# Side-chain changes in a minibinder against a Bacteroides ovatus Arm DNA-binding domain-containing protein

A phenylalanine on a helix, with lysine and arginine nearby, marked the site studied on the target, an Arm DNA-binding domain-containing protein from Bacteroides ovatus.

Target sequence: MRQTFSLLFFLKKRQNHMEGLHPIMVRITINGESTEVSTGQKSLIANWNIRLHQCVGSSAKQTNLFLKSIRFRLNQIYYQQTLYGQMTTSKKVRDTFTGADKKCIIYYRYLNCIMRV

Starting binder, 65 residues: GKLSEEQKRFLKRMFQADKNELQELIDEFADLIEESGGANEAAKTMLEFFKFNNNIVKRFLKALA

Co-folded model of the target and the binder:
């Protein structure tokens, strides 16, 4: 059975406020099950391209770079949790991501400890 | 304990890909900081984060050599 993994950035819109900055979320989907977590980034609705799933406009470079960094971190967590062909879930990836407020990616710290022999 | 030669080759490929992607992120955040005149503290934090992790990957690659 093949495990599927995808990440989708989207803008969390509030029904009673269509103007102003809205949080950018990432949806983690593994084997058809999804969970969502905040990226800590925000965008105006007018500056968000729904089809490209990224910011557009003059200030988009920084926001998109931070989104790229979040994609890298989530990919590393997924690869760590599936390293030996093991299965994982979107909730496990999310929980690891939200618990990884440290400066080091947990995956690299773990492997560093193994390799110190 | 010891890794097989096949396991070593797989890990070397994985860490080399990580090193390349981390270096790209480092370069991009460095460019962002320079464009802002060095005043972007959030980008500086991310730059140091990726540099720290890239140094760890480099040590893994050296240990696998």
């Amino acid at each position: 059975m093949r495990q599927t993994f995808s990440l989708l950035f989207f803008l969390k819109k509030r029904q009673n406020h269509m103007e102003g900055l809205h949080p950018i979320m990432v949806r983690i989907t593994i084997n058809g099950e999804s969970t969502e977590v905040s990226t800590g980034q925000k965008s105006l609705i007018a500056n968000w391209n729904i089809r490209l799933h990224q910011c557009v406009g003059s200030s988009a470079k920084q926001t998109n770079l931070f989104l790229k960094s979040i994609r890298f971190r989530l990919n590393q967590i997924y690869y760590q949790q599936t390293l030996y062909g093991q299965m994982t879930t979107s909730k496990k990836v999310r929980d690891t991501f939200t618990g990884a407020d440290k400066k080091c990616i947990i995956y690299y710290r773990y492997l560093n400890c193994i390799m110190r022999v | 304990g010891k890794l097989s030669e096949e396991q070593k080759r797989f890990l070397k490929r994985m860490f080399q890909a990580d090193k390349n992607e981390l270096q790209e992120l480092i370069d991009e955040f460095a460019d962002l900081i320079e464009e802002s005149g060095g005043a972007n503290e959030a980008a500086k934090t991310m730059l140091e984060f990726f540099k720290f992790n890239n140094n760890i990957v480099k040590r893994f690659l050296k240990a696998l050599a």

All structures and binding outcomes were computational estimates, and none was measured.

That phenylalanine, target F72, lay on a helical face running from K61 to Q76, while a second target helix presented Y107, Y108, L111 and M115. The binder met this surface with two helices and their connecting loop. Each variant was made from the running best, initially the starting binder, and compared with it.

1. L25->Q made the modelled interaction much weaker. In the binder's first helix, leucine had rested against target K68 and F72, whereas glutamine only grazed these residues and S69. A polar amide was probably a poor substitute for a hydrocarbon beside an aromatic ring and the aliphatic stem of a lysine.

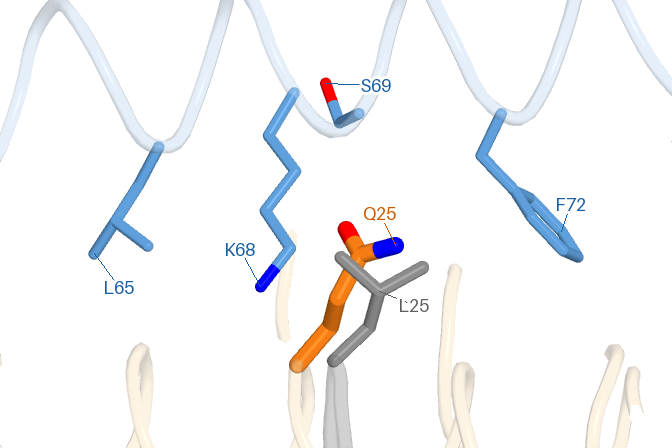
L25->Q beside target L65, K68, S69 and F72, with the old side chain gray, the new one orange and target residues blue. Only one of the repeated predictions is pictured each time, with dashes for its possible hydrogen bonds; only those that persist from model to model count as bonds in the text.

2. With N40->I, the predicted interaction weakened sharply. The asparagine, in the binder's loop, had formed a hydrogen bond to target Q62, which an isoleucine side chain cannot do. The variant could not be placed reliably, so the lost bond and an altered loop shape were only possible explanations.

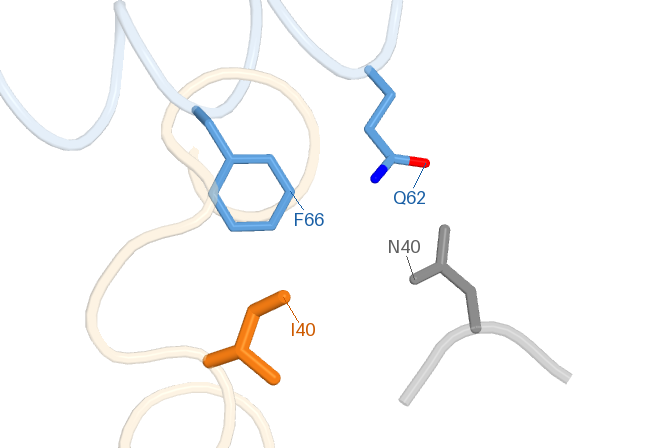
N40->I, laid onto the earlier design's pose, near target Q62 and F66.

3. A63->M left the modelled interaction about as strong as before. Alanine, near the end of the binder's second helix, had no consistent target contact. Methionine just brushed target M115, and binder L3 gained contact with target I114. These peripheral additions apparently mattered little, and the change was not kept.

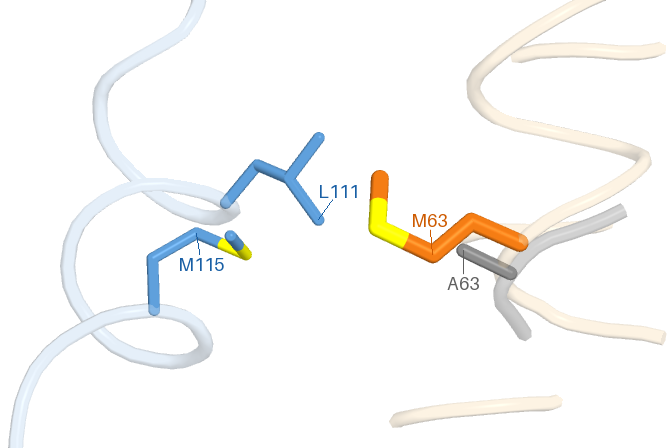
A63->M with target L111 and M115.

4. F52->Y made no appreciable difference to the computed interaction. Phenylalanine in the binder's second helix had leaned on target C104, while tyrosine held no steady contact. Losing that packing at no evident cost suggested that the ring contributed little. The starting binder remained the running best.

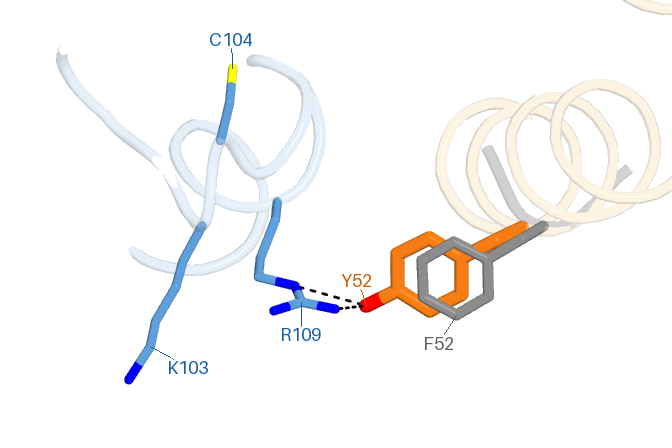
F52->Y near target K103, C104 and R109.

5. E21->F produced a far weaker modelled interaction. Glutamate in the binder's first helix had lain against target F72, and the variant had no dependable pose. Although two phenyl rings can pack well, this position may have suited a flexible side chain whose charged tip could remain in water.

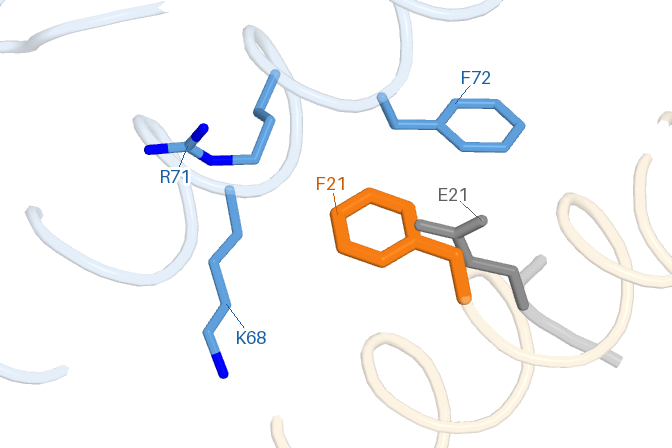
E21->F with target K68, R71 and F72.

6. After F29->Y, the predicted interaction was weaker. Phenylalanine in the binder's first helix had covered target L65, F66 and S69. Tyrosine retained the first two contacts and formed a hydrogen bond to S69. The new bond may not have repaid the cost of removing water from the hydroxyl and fitting it into a largely nonpolar patch.

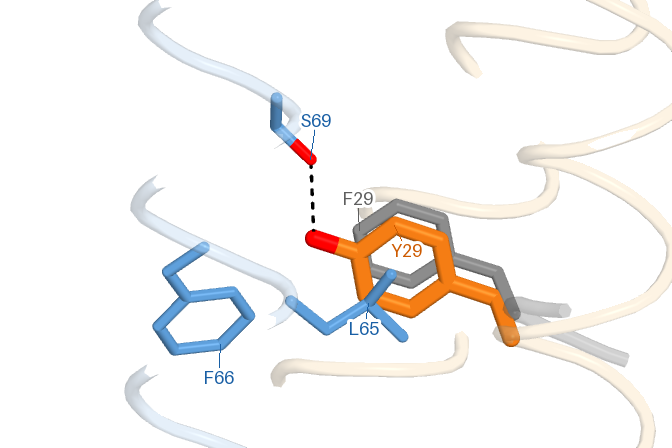
F29->Y beside target L65, F66 and S69.

7. F52->A strengthened the modelled interaction and became the running best. Alanine gave up the contact with target C104, and binder F49 lost its packing against target K103 and I105. In the binder's first helix, however, Q7, L11 and D18 gained packing against target Y84, L83 and F72, respectively. Tyrosine had also lost the C104 contact, without benefit, so the gain plausibly came from removing bulk and letting the binder settle differently.

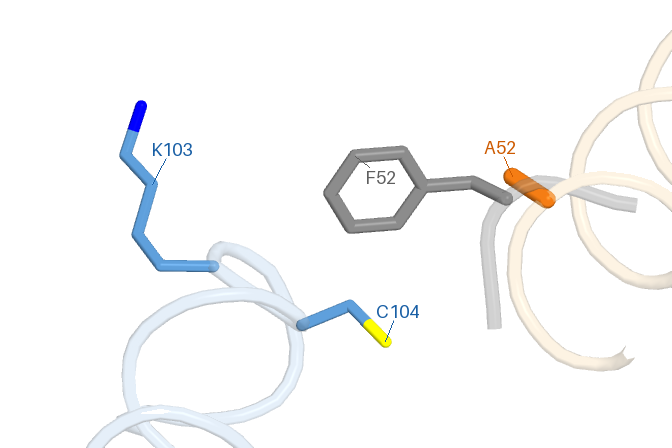
F52->A with target K103 and C104.

8. I56->M, made with A52 in place, weakened the computed interaction. Both side chains reached target Y108 from the binder's second helix. Elsewhere, binder L3 picked up target I114, but binder D18 lost its hydrogen bond to target Q76. The longer, more flexible methionine may have shifted the fit beyond its immediate neighbours.

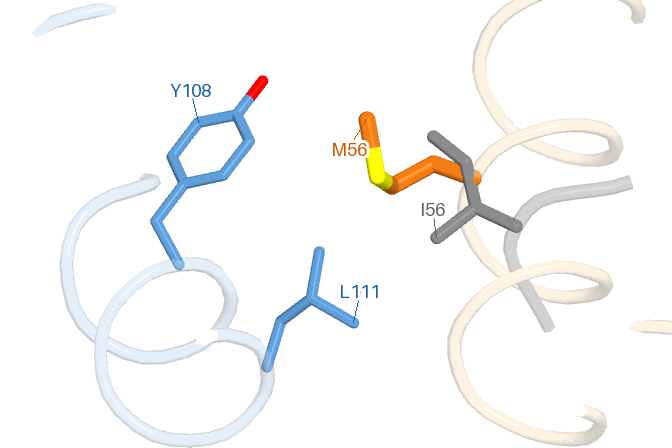
I56->M near target Y108 and L111.

9. L22->V left the modelled interaction much weaker. Leucine in the binder's first helix had been part of the group surrounding target F72. No reliable arrangement emerged with valine, which may have been too short to reach the ring and is also less favorable in a helix.

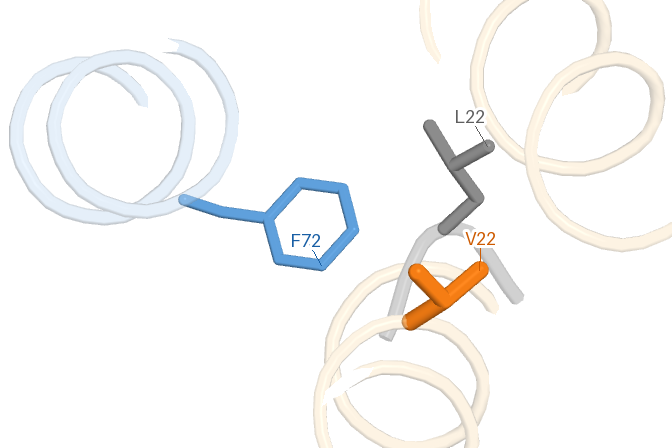
L22->V beside target F72.

10. With A42->I, predicted binding fell steeply. Alanine, early in the binder's second helix, had made only glancing contact with target F66, and the variant's placement was uncertain. That light contact need not have meant spare room: a larger, branched side chain probably crowded the target ring or the binder's own helices.

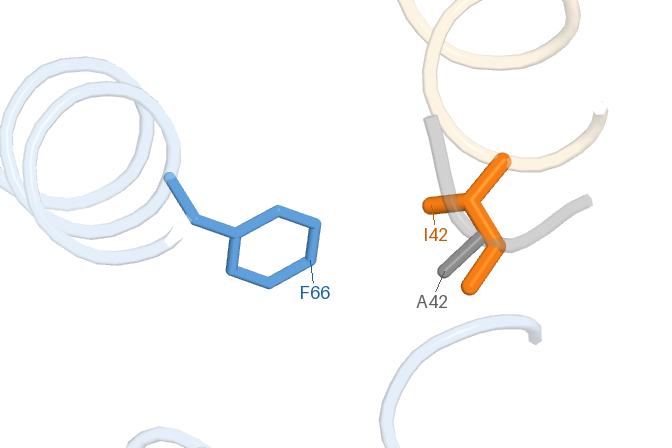
A42->I beside target F66.

11. E24->S left the computed interaction essentially unchanged and was not carried forward. Glutamate in the binder's first helix had formed a salt bridge with target K68, which serine scarcely reached. Meanwhile, target Y107 gained packing from binder F15 and a hydrogen bond from binder D18, and binder F49 regained target K103. Either these contacts offset the loss or the bridge was dispensable, perhaps because binder E28 could also pair with that lysine.

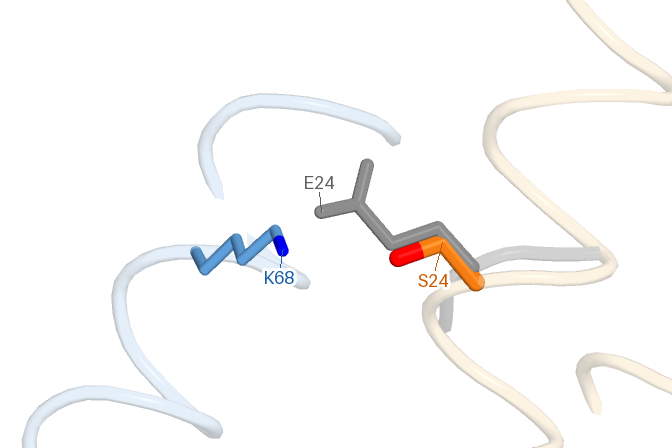
E24->S with target K68.

12. F49->L weakened the modelled interaction greatly. From the binder's second helix, phenylalanine had contacted target R73 and C104, whereas leucine lay against target K102 and K103. Binder F50 also lost target R73, and binder N53 lost its hydrogen bond to target Q76. A flat aromatic face can pair well with arginine and may have helped keep this stretch of helix seated.

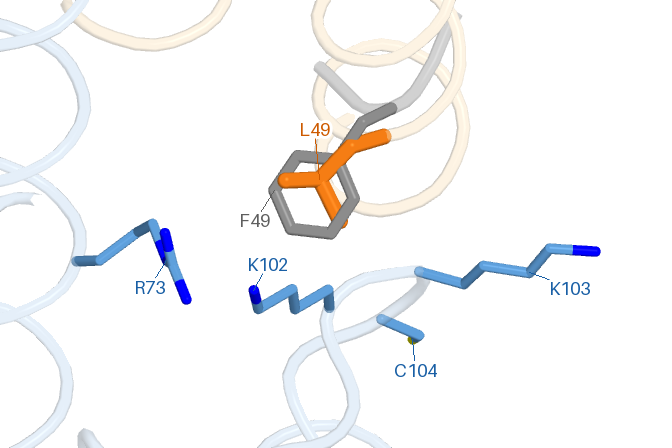
F49->L among target R73, K102, K103 and C104.

13. F60->S gave a much weaker predicted interaction. The ring, late in the binder's second helix, had spanned target Y108, L111, N112 and M115. Serine kept M115 and formed a hydrogen bond to N112, but binder L11, D18 and F50 lost their packing against target L83, F72 and R73, respectively. A small polar group apparently could not replace broad hydrophobic coverage.

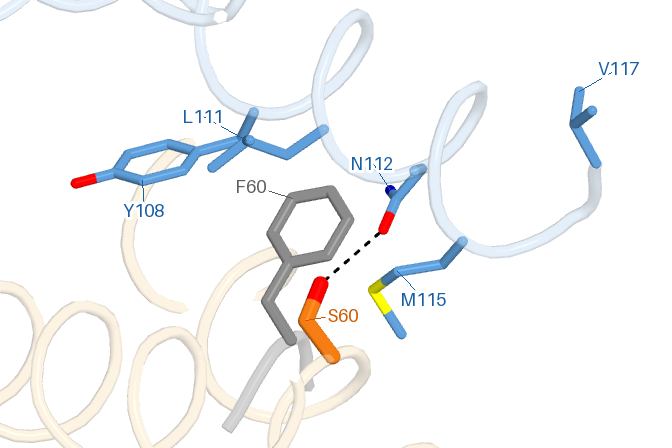
F60->S with target Y108, L111, N112 and M115.

14. Following F10->Y, the modelled interaction got weaker. Phenylalanine in the binder's first helix had touched L83 in a target loop, while tyrosine found no consistent partner. The packing that binder Q7, L11 and D18 had gained in variant 7 also disappeared, suggesting that the added hydroxyl unsettled this part of the helix against the target.

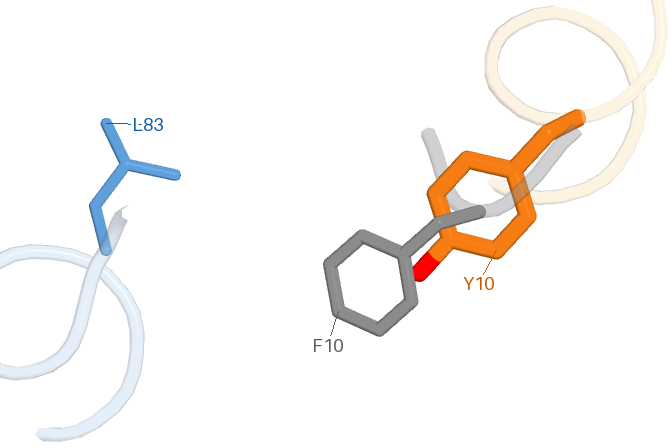
F10->Y near target L83.

15. D18->W made the modelled interaction stronger and joined A52 in the running best. Aspartate in the binder's first helix had touched target F72 and formed a hydrogen bond to target Q76. Tryptophan packed against both and extended to target L111, while binder M46 gained contact with target R73. By bridging the two target helices, the large indole probably buried enough surface to outweigh the lost bond.

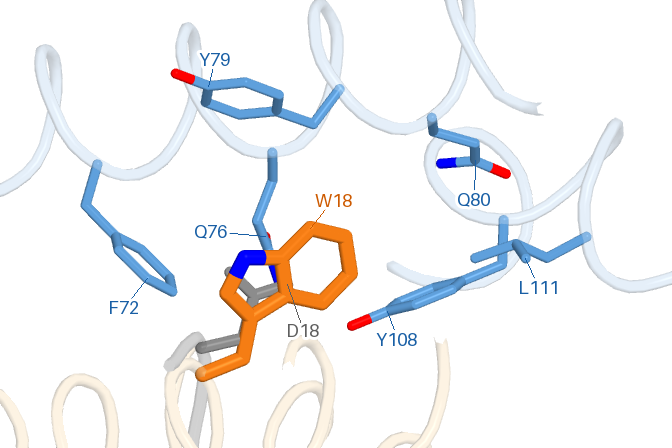
D18->W among target F72, Q76, Y79, Q80, Y108 and L111.

16. F29->R caused a large drop in predicted binding. The binder's phenylalanine had sat against target L65, F66 and S69, and no trustworthy pose was found with arginine. Burying a charge there was probably costly. Together with the milder loss for tyrosine, this pointed to a preference for a nonpolar side chain.

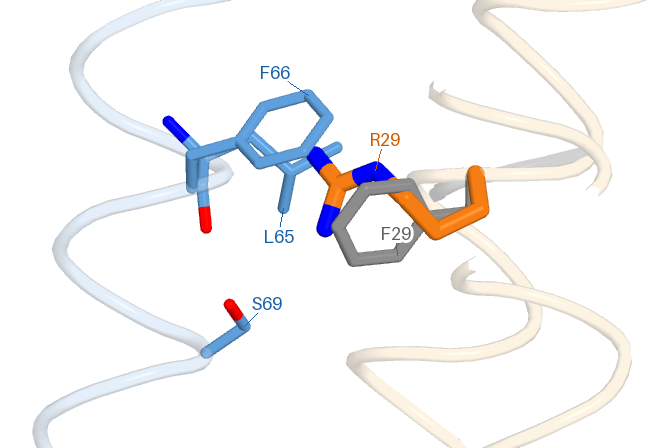
F29->R, laid onto the earlier design's pose, with target L65, F66 and S69.

17. With L25->V, the computed interaction became far weaker. Binder L25 had contacted target K68, S69 and F72, whereas the valine variant could not be positioned with confidence. Since both polar glutamine and the shorter, nonpolar valine fared badly, the position appeared to need leucine's reach as well as its hydrophobicity.

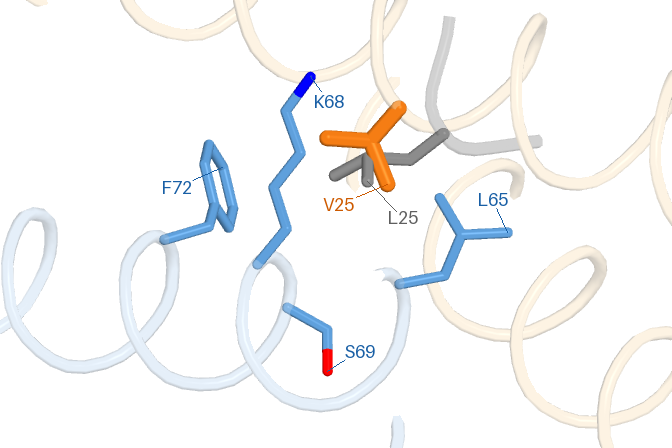
L25->V beside target L65, K68, S69 and F72.

18. L32->E sharply weakened the modelled interaction. Leucine, late in the binder's first helix, had rested on target Q62 and L65. The variant's pose was unresolved, but a carboxylate would be expected to suit the target leucine poorly, even with the positive charge of target K61 nearby.

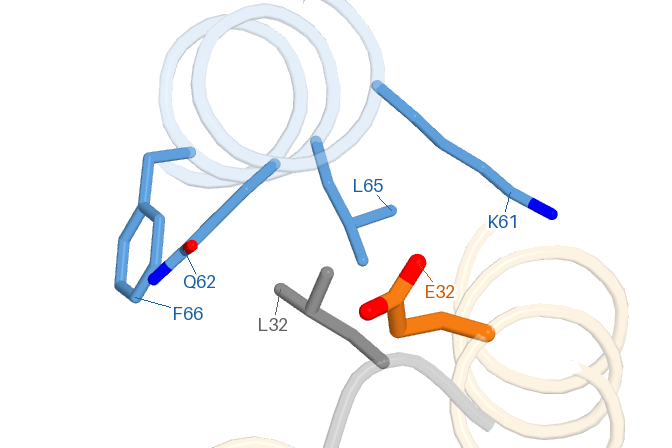
L32->E near target K61, Q62, L65 and F66.

19. W18->Y yielded a weaker predicted interaction than the running best. Tyrosine kept contact with target F72 and Q76 but met target Y107 instead of L111. Binder L25 lost target S69, and binder M46 and F50 both lost target R73. Aromatic character alone therefore seemed insufficient to reproduce the fit of the larger indole.

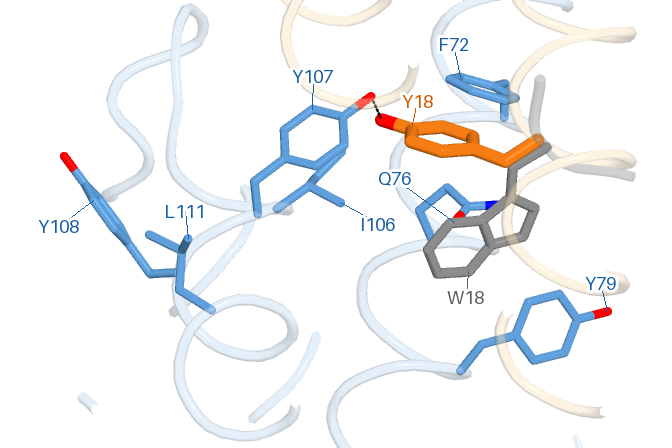
W18->Y among target F72, Q76, Y107 and L111.

The best design overall carried D18->W + F52->A. Its modelled interaction was far stronger than that of the starting binder, and its interface was predicted with confidence.

Final binder: GKLSEEQKRFLKRMFQAWKNELQELIDEFADLIEESGGANEAAKTMLEFFKANNNIVKRFLKALA

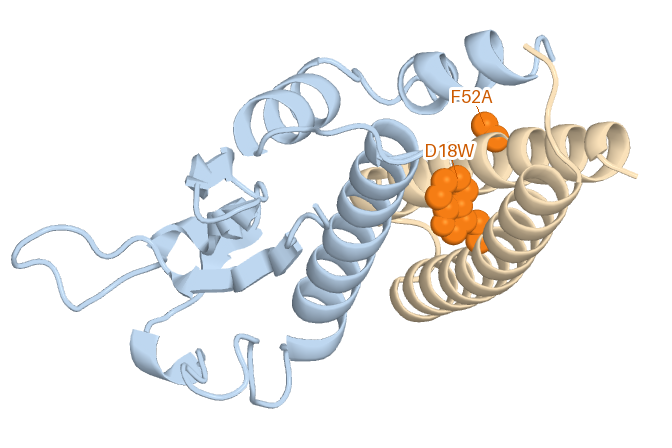
The whole final complex, with the target pale blue, the binder pale orange and the changed side chains, W18 and A52, as orange spheres.

Against this target, the predictions favored well-fitted hydrophobic side chains across both helices of the site. Around target F72, they favored leucine at binder positions 22 and 25, and tryptophan at 18, reaching across to target L111. Binder F29 and L32 suited the patch around target L65. Phenylalanine was also preferred at binder position 49 against target R73 and C104, at 60 against target Y108, L111 and M115, and at 10 against target L83. Among the alternatives tried, the binder did best with small alanines at 42 and 52, isoleucine at 56, glutamate at 21 and a hydrogen-bonding asparagine at 40, while positions 24 and 63 tolerated a change.

The predictions disfavored shortening the binder's central leucines, adding bulk at 21 or 42, removing the rings at 49 or 60, and placing polar or charged groups on the target's nonpolar patches, even where a new hydrogen bond formed.